# Mutating a nanobody against a DUF6036 protein

The surface this nanobody covered was built around a helix with several alanines on its exposed face. An aspartate sat just past the end of that helix, with a second helix on one side and a glycine-containing turn between two strands on the other. The patch belongs to a DUF6036 domain-containing protein from Thermoleophilia.

Target sequence: MTPQAEDPDARRPPDVERIFATLAAHDVDYVVVGGLAVQTHGHMRTTFDIDIYPRPTPDNLGRLADALRALEARALNPGSEEIDISAAMLPRATLWQFDSRDGAIDVLHDAPGAPPYEELRAGALVIQLGGLEIAIAGRDDLISMKRAGARPVDLDDLAVLTEPPPPDN

Starting nanobody: DVQLVESGGGVVQPGGSLRLSCVASGYSIKYLHIGWYRQAPGKEREKVAHIDPDGSTSYADSAKGRFTISRDESKNTVYLQMNSLRPEDTAAYYCRALSLESLRFYWGQGTLVTVSS

Computed backbone of the complex, before any changes:
């Protein structure tokens, strides 16, 4: 087994606390969606990225761009290797996939199946991470987004979200 | 427990300069996210500048090119150098820290900057 085939930095779970601390320190408004949000609704941790849905206002996207640059983020989308991260760049794709110093971050904009941001935020579950409040997309919104996405990973998440919770022992 | 004390505010003419200081105690600034915020009368508090634990900096559009955030770890102090000051820079200036250990925010009491003829 070679280190290149199992590059641990390329496959490690993100440093969740450092990513959320950086977003909070830059005053970014967002809701967590995707695999981490599925885990918060009572399922195993299996994600290698953090998926966020930011409030799509220019001021907030500017603060997010600053936070992403502080994380030394680089967009992995084809043809984007040299693009400066900016408020104007972020709405130009439904999904930006970033690799950062602290792990993978996916940023969604106008995603299929998502309600308008203010409704997504109003339906969110707030959890505590130390002294930080993190908004996690509600179960119905996650189901709606996963059904609209219909990717293999979305189908797996959907199956987990729609099954009864396991018995408590 | 992080405590922050700002200083360096005062009255200056347009085009002048001031340097604000934020002295931290109780924790080393190399493990803090530190930002400068300001609030003018009747307006909401807004971010001006930010420095991350690794030294990366960022600025609001209104501050870019005129303000510089920096730190001196030996004095446990973060600075805001403000140049080319304008009347619209008149505000109370606050520093805020986020500790990576506690994941909590801490605020200073603020220092007043007045830019007028």
């Amino acid at each position: 087994m070679t280190p290149q085939a199992e590059d641990p930095d390329a496959r490690r779970p993100p440093d969740v606390e450092r990513i959320f601390a950086t977003l909070a320190a830059h005053d970014v408004d967002y809701v967590v969606v995707g695999g981490l949000a599925v885990q918060t609704h009572g399922h195993m941790r299996t994600t290698f990225d953090i998926d966020i849905y930011p409030r799509p206002t220019p001021d907030n996207l500017g603060r997010l761009a600053d936070a992403l640059r502080a994380l030394e983020a680089r967009a992995l989308n084809p043809g984007s290797e040299e693009i400066d991260i900016s408020a104007a760049m972020l709405p130009r794709a439904t999904l930006w996939q970033f690799d950062s110093r602290d792990g993978a971050i996916d940023v969604l904009h106008d995603a299929p199946g998502a309600p308008p941001y203010e409704e997504l935020r109003a339906g969110a579950l707030v959890i505590q991470l130390g002294g930080l409040e993190i908004a996690i997309a509600g179960r119905d919104d996650l189901i709606s987004m996963k059904r609209a996405g219909a990717r293999p990973v979305d189908l797996d998440d959907l199956a987990v979200l729609t099954e009864p919770p396991p018995p408590d022992n | 427990d992080v405590q922050l004390v700002e200083s360096g505010g005062g009255v200056v003419q347009p085009g002048g300069s001031l340097r604000l200081s934020c002295v931290a105690s109780g924790y080393s600034i190399k493990y803090l996210h530190i930002g400068w915020y300001r609030q003018a009368p009747g307006k909401e508090r807004e971010k001006v500048a930010h420095i991350d634990p690794d030294g990366s900096t960022s600025y609001a559009d209104s501050a870019k090119g005129r303000f510089t955030i920096s730190r001196d770890e030996s004095k446990n102090t973060v600075y805001l150098q403000m140049n080319s000051l304008r009347p619209e820079d008149t505000a109370a200036y606050y520093c805020r820290a986020l500790s990576l250990e506690s994941l909590r925010f801490y605020w200073g009491q603020g220092t007043l900057v007045t830019v007028s003829s």

All structures and outcomes here were computed by structure prediction, not measured, and real binding may differ. Residues are numbered sequentially along each chain, without an antibody numbering scheme.

In the starting model, the binder's His33, His50, Leu98 and Phe105 covered the target helix from Ala21 to His26. Binder residues Tyr37, Lys47 and Arg96 gathered around the target's Asp27. CDR2 reached toward the target's Asp66 and Arg101, while CDR3 lay along the turn from Leu129 to Leu132. Each step was compared with the baseline, meaning the best design up to that point.

## Step 1: R96E/R104K

Regarding the target, the R96E/R104K variant was predicted to be a far worse binder than the baseline. Arg96, in the binder's CDR3, had formed a salt bridge with the target's Asp27 and a hydrogen bond to the backbone of Ala25. Arg104 had only grazed the target's Gly131.

The variant could not be placed reliably on the target. Putting a negative glutamate beside Asp27 seems a likelier cause than exchanging one positive residue for another at the edge, although the mutations were not tested separately. Both were dropped.

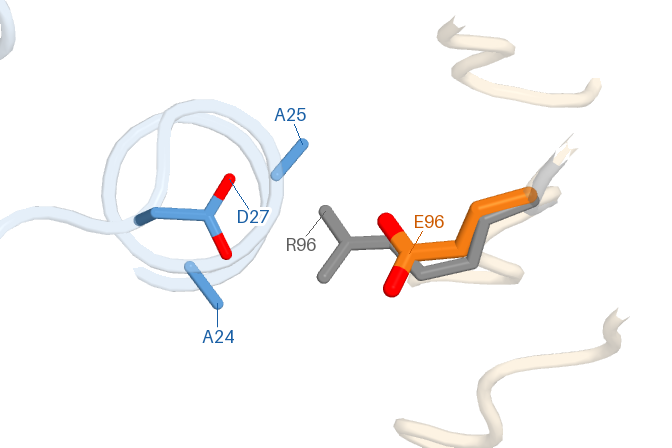
R96E laid onto the earlier pose near the target's Ala24, Ala25 and Asp27, with the old side chain gray, the new one orange and target residues blue. Throughout, dashed lines are the polar contacts of just the one model drawn; a bond that most other predictions lack is treated as absent in the text.

## Step 2: L98I/S102E

In silico, the affinity of the L98I/S102E variant fell far below the baseline's. In CDR3, Leu98 had rested against the target's Ala21 and Ala25, and Ser102 had made a backbone-to-backbone hydrogen bond with Gly131.

No dependable binding pose emerged. Isoleucine branches closer to the backbone than leucine and may have fitted the helix poorly, while glutamate brought bulk and charge next to a tight turn. Either could have been responsible, and neither was kept.

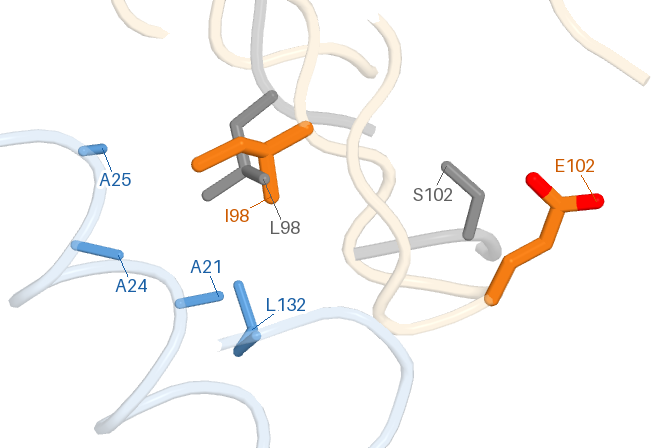
L98I/S102E with the target's Ala21, Ala24, Ala25 and Leu132.

## Step 3: S58N/L98V

Introducing S58N/L98V was predicted to weaken binding greatly. Ser58, in the binder's CDR2, had touched the target's Asp66, and Leu98 had covered Ala21 and Ala25.

Again the complex had no trustworthy arrangement. Alanines offer only a methyl group, so their partner must supply the reach, and valine may have been too short. A contribution from Asn58 could not be excluded. The starting design remained the baseline.

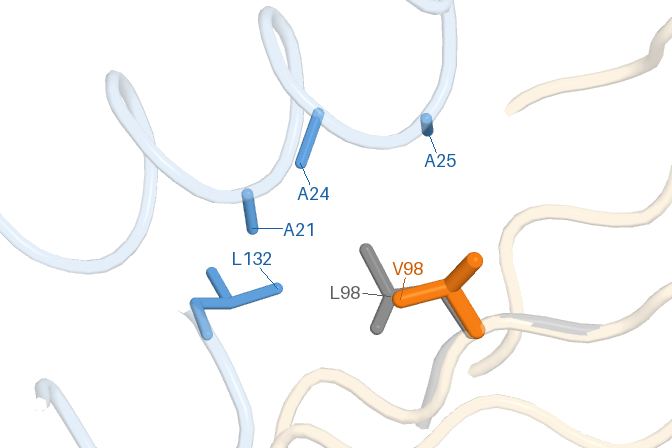
L98V laid onto the earlier pose beside the target's Ala21, Ala24, Ala25 and Leu132.

## Step 4: L103V

The L103V variant probably bound less strongly, according to the prediction. Leu103 in CDR3 had nestled among the target's Glu17, Leu129, Gly130 and Leu132, with backbone hydrogen bonds to Gly131 and Leu132.

Valine kept only the bond to Gly131 and the packing against Leu132. The binder's Leu100 gained contact with the target's Ala21, but that evidently did not compensate. Leucine's extra length appeared necessary to span the space between helix and strands, and it was retained.

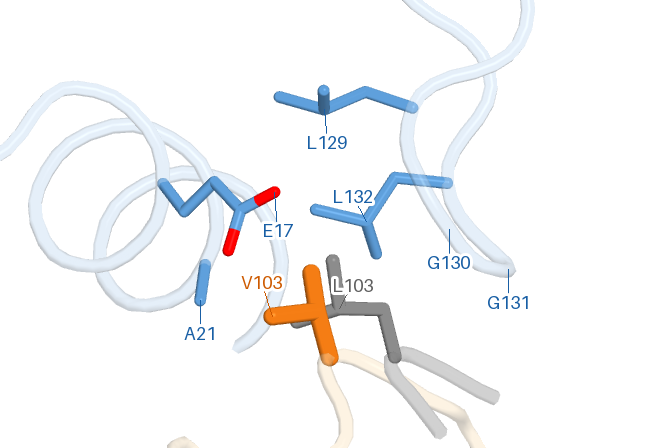
L103V among the target's Glu17, Ala21 and Leu129 through Leu132.

## Step 5: S102G

Against this target, the S102G variant was modelled as a better binder than the baseline. This CDR3 position made the same backbone hydrogen bond to the target's Gly131 before and after, so the contacts did not explain the gain.

Glycine can adopt backbone angles that are awkward for other residues, and it may have let the loop settle with less strain. S102G became part of the baseline.

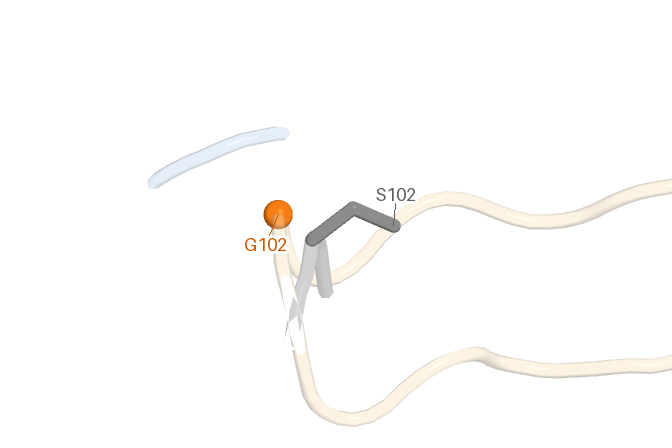
S102G with the old binder laid onto the new pose and no target residue close enough to be drawn.

## Step 6: H33F

The computed affinity of the H33F variant improved over the baseline. His33, in CDR1, had lain against the target's Thr22 and Ala25. Phenylalanine preserved those contacts and extended them to Ala21.

This stretch of helix presents mostly methyl groups, which plausibly suited a larger, nonpolar ring better than histidine's polar one. H33F was carried forward alongside S102G.

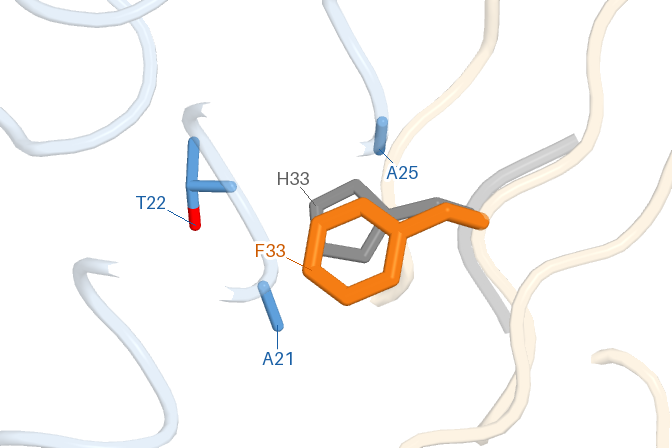
H33F against the target's Ala21, Thr22 and Ala25.

## Step 7: D54E

With D54E introduced, binding was expected to stay about the same. Asp54, in CDR2, had formed a salt bridge with the target's Arg101 while sitting near the like-charged Glu72. The longer glutamate bridged to both Arg18 and Arg101, leaned against the latter and was no longer close to Glu72.

Elsewhere, the binder's Tyr31 picked up contact with the target's Ala10, but Leu103 lost its backbone bond to Leu132. Gains and losses may have cancelled, and the baseline kept aspartate.

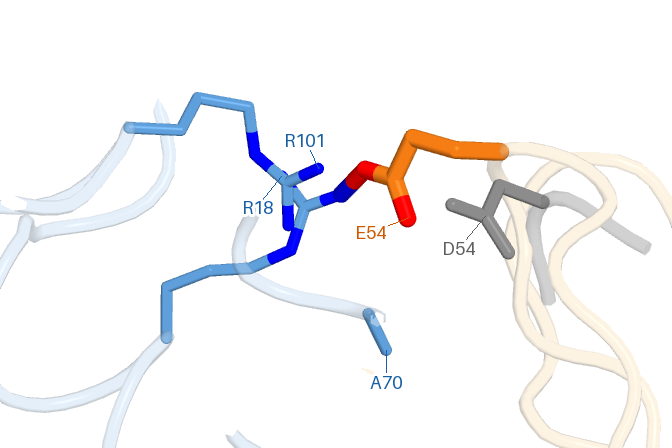
D54E with the target's Arg18, Ala70 and Arg101.

## Step 8: L100W

The prediction was that the L100W variant probably bound much less strongly. Leu100, in CDR3, had only brushed the target's Arg18 and Ala21, and tryptophan found no consistent contact at all.

Losing such faint contacts hardly explained so large a drop. The bulky ring may have disturbed the loop that presents Leu98 and Leu103. The mutation was discarded.

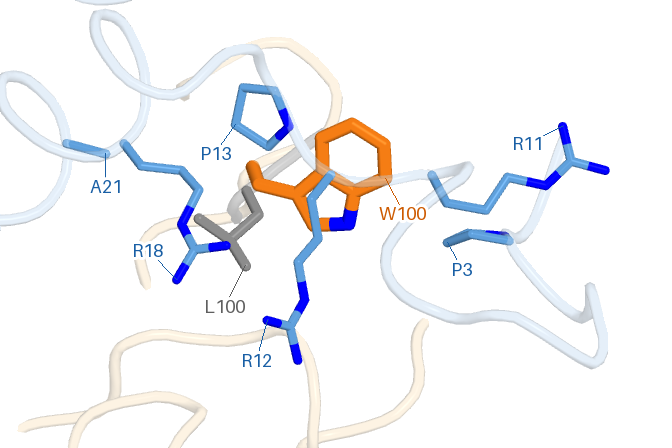
L100W with the target's Pro3, Arg11, Arg12, Pro13, Arg18 and Ala21.

## Step 9: D52L

As a partner for the target, the D52L variant was predicted to be far worse than the baseline. Asp52, in CDR2, had sat against the target's His26 and hydrogen-bonded to it.

With leucine there, the prediction did not settle on a credible complex. Leucine has a similar branched shape, but it is bulkier and its side chain cannot hydrogen-bond, which may have made it a poor neighbor for the histidine. Asp52 stayed.

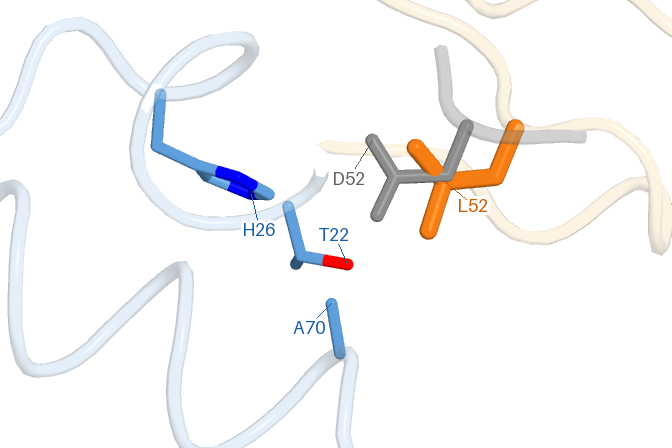
D52L near the target's Thr22, His26 and Ala70.

## Step 10: D52S/E101N

In silico, affinity declined sharply for the D52S/E101N variant. It replaced the aspartate that bonded to the target's His26, along with the binder's Glu101, a CDR3 residue that had no lasting contact with the target.

The pose became too uncertain to read. Position 52 was the more obvious suspect, though a residue outside the interface can still influence loop shape. Neither mutation was adopted.

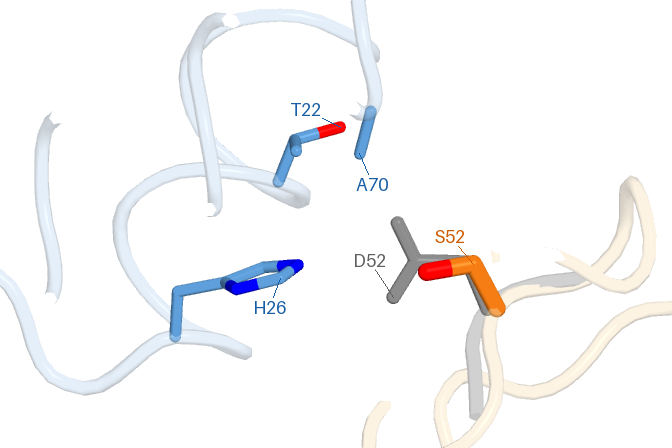
D52S laid onto the earlier pose near the target's Thr22, His26 and Ala70.

## Step 11: D52S

Introducing D52S alone was predicted to weaken binding, though less severely than the pair had. Serine lost aspartate's hydrogen bond and only skimmed the target's His26 and Ala70. The binder's His50 took up a hydrogen bond to His26 and Leu98 gained contact with Ala24, while Ser58 lost touch with Asp66.

The milder result suggested that E101N had added to the previous loss. With serine apparently too small and leucine too greasy, aspartate's combination of size and polarity seemed the best match of the three. The baseline was unchanged.

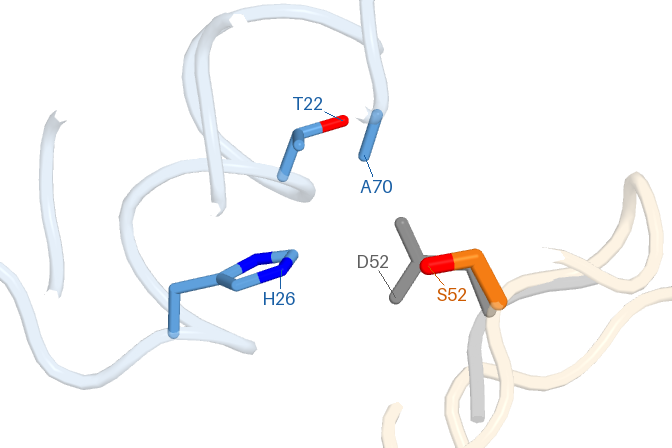
D52S with the target's Thr22, His26 and Ala70.

## Step 12: Y31R/L98V

Going by the model, the Y31R/L98V variant probably bound far less strongly. Tyr31, in CDR1, had made no regular contact with the target, whereas Leu98 had been seated on Ala21 and Ala25.

The variant had no convincing pose and was set aside. Sharing L98V with step 3 made the shortened side chain a reasonable suspect, without clearing Arg31.

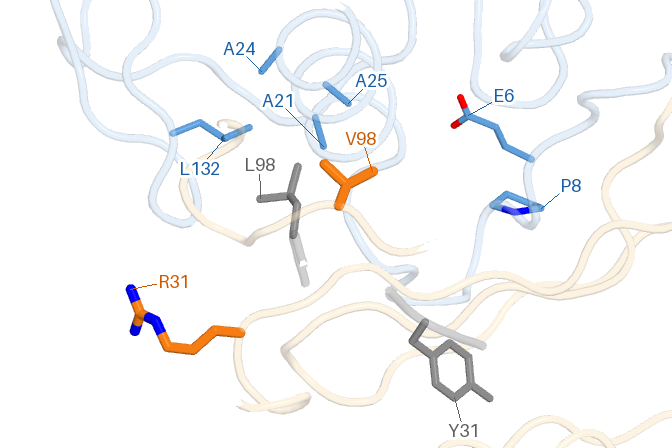
Y31R/L98V with the target's Glu6, Pro8, Ala21, Ala24, Ala25 and Leu132.

## Step 13: F33V/L98V

For this target, the F33V/L98V variant was computed to be a much poorer binder than the baseline. The binder's Phe33 and Leu98 had both covered the target's Ala21 and Ala25, with Phe33 also touching Thr22.

No reliable complex was found. Shrinking both side chains probably left the alanine face poorly covered, though their separate effects were unknown. Both mutations were rejected.

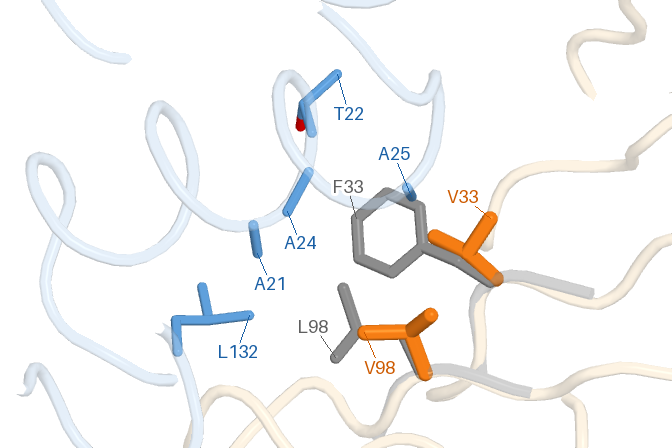
F33V/L98V laid onto the earlier pose beside the target's Ala21, Thr22, Ala24, Ala25 and Leu132.

## Step 14: S56I/S58I

The predicted affinity of the S56I/S58I variant rose above the baseline's. In CDR2, Ser56 had touched the target's Ala70 and Ser58 its Asp66. The isoleucines kept those contacts, and Ile58 also reached His26. The binder's Asp54 gained a salt bridge to Arg18 and was no longer near Glu72.

Asp52 lost its hydrogen bond to His26, so that bond was evidently dispensable in this setting. The larger nonpolar side chains may have filled the space beside the two helices better, but neither could be credited alone. Both joined the baseline.

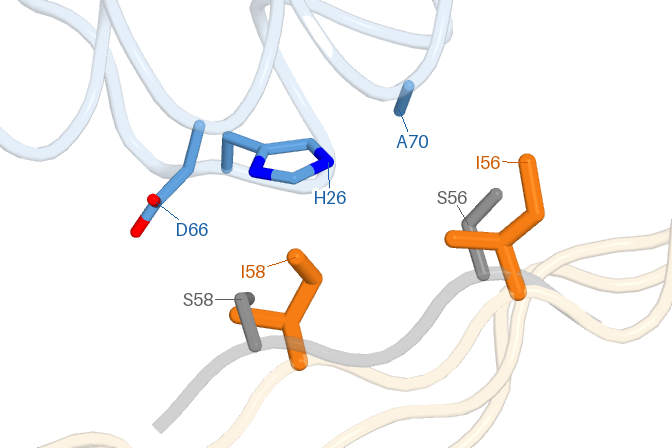
S56I/S58I against the target's His26, Asp66 and Ala70.

## Step 15: F33H

Introducing F33H, which restored the original CDR1 residue, was expected to weaken binding. Histidine still touched the target's Thr22 and Ala25 but gave up Ala21. The binder's Tyr37 also lost its packing against Asp27, and Lys47 its salt bridge to that residue.

CDR2 made new contacts, Asp52 and Asp54 with the target's Arg101 and Ile56 with Glu72, but these apparently fell short. The result mirrored step 6, and phenylalanine stayed.

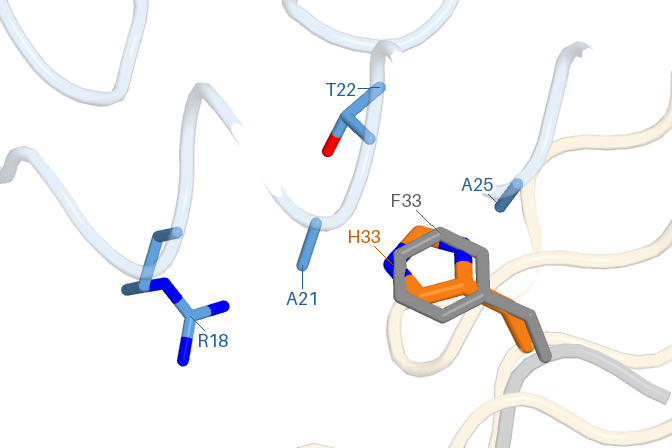
F33H with the target's Arg18, Ala21, Thr22 and Ala25.

## The resulting design

The best design came from step 14 and carried H33F/S56I/S58I/S102G. It was predicted to bind far better than the starting nanobody, and its interface was modelled with confidence.

Final nanobody: DVQLVESGGGVVQPGGSLRLSCVASGYSIKYLFIGWYRQAPGKEREKVAHIDPDGITIYADSAKGRFTISRDESKNTVYLQMNSLRPEDTAAYYCRALSLEGLRFYWGQGTLVTVSS

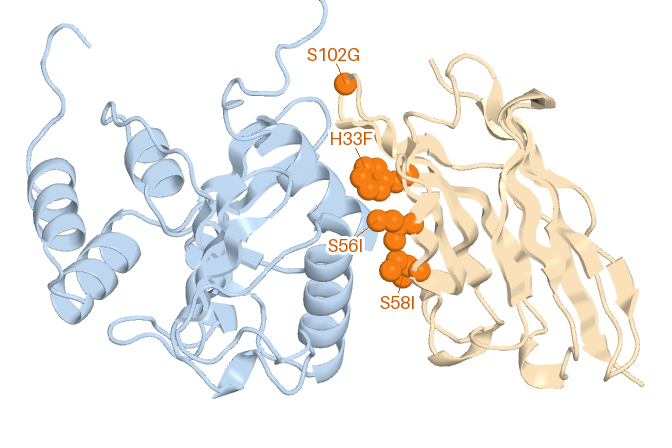
The whole final complex, with the target pale blue, the binder pale orange and the side chains that differ from the start as orange spheres.

## What this target wants from a binder

The predictions favored nonpolar side chains with enough reach over the target's Ala21, Ala24 and Ala25. Phenylalanine beat histidine at binder position 33 in both directions, with Leu98 and Phe105 completing the cover. Every variant that replaced Leu98 fared badly, although each carried a second mutation.

At the target's Asp27, the favored design kept positive charges and hydrogen-bond donors in Arg96, Lys47 and Tyr37. Along the Leu129 to Leu132 turn, the predictions preferred glycine at binder position 102 and leucine at 103, both making backbone hydrogen bonds. In CDR2 they favored aspartate at 52 and the isoleucine pair at 56 and 58, while either acidic residue served at 54, facing the target's Arg18 and Arg101.

They argued against valine at 103, tryptophan at 100, and leucine or serine at 52. Less certainly, because those mutations came in pairs, they also discouraged a negative charge at 96 and valine or isoleucine at 98.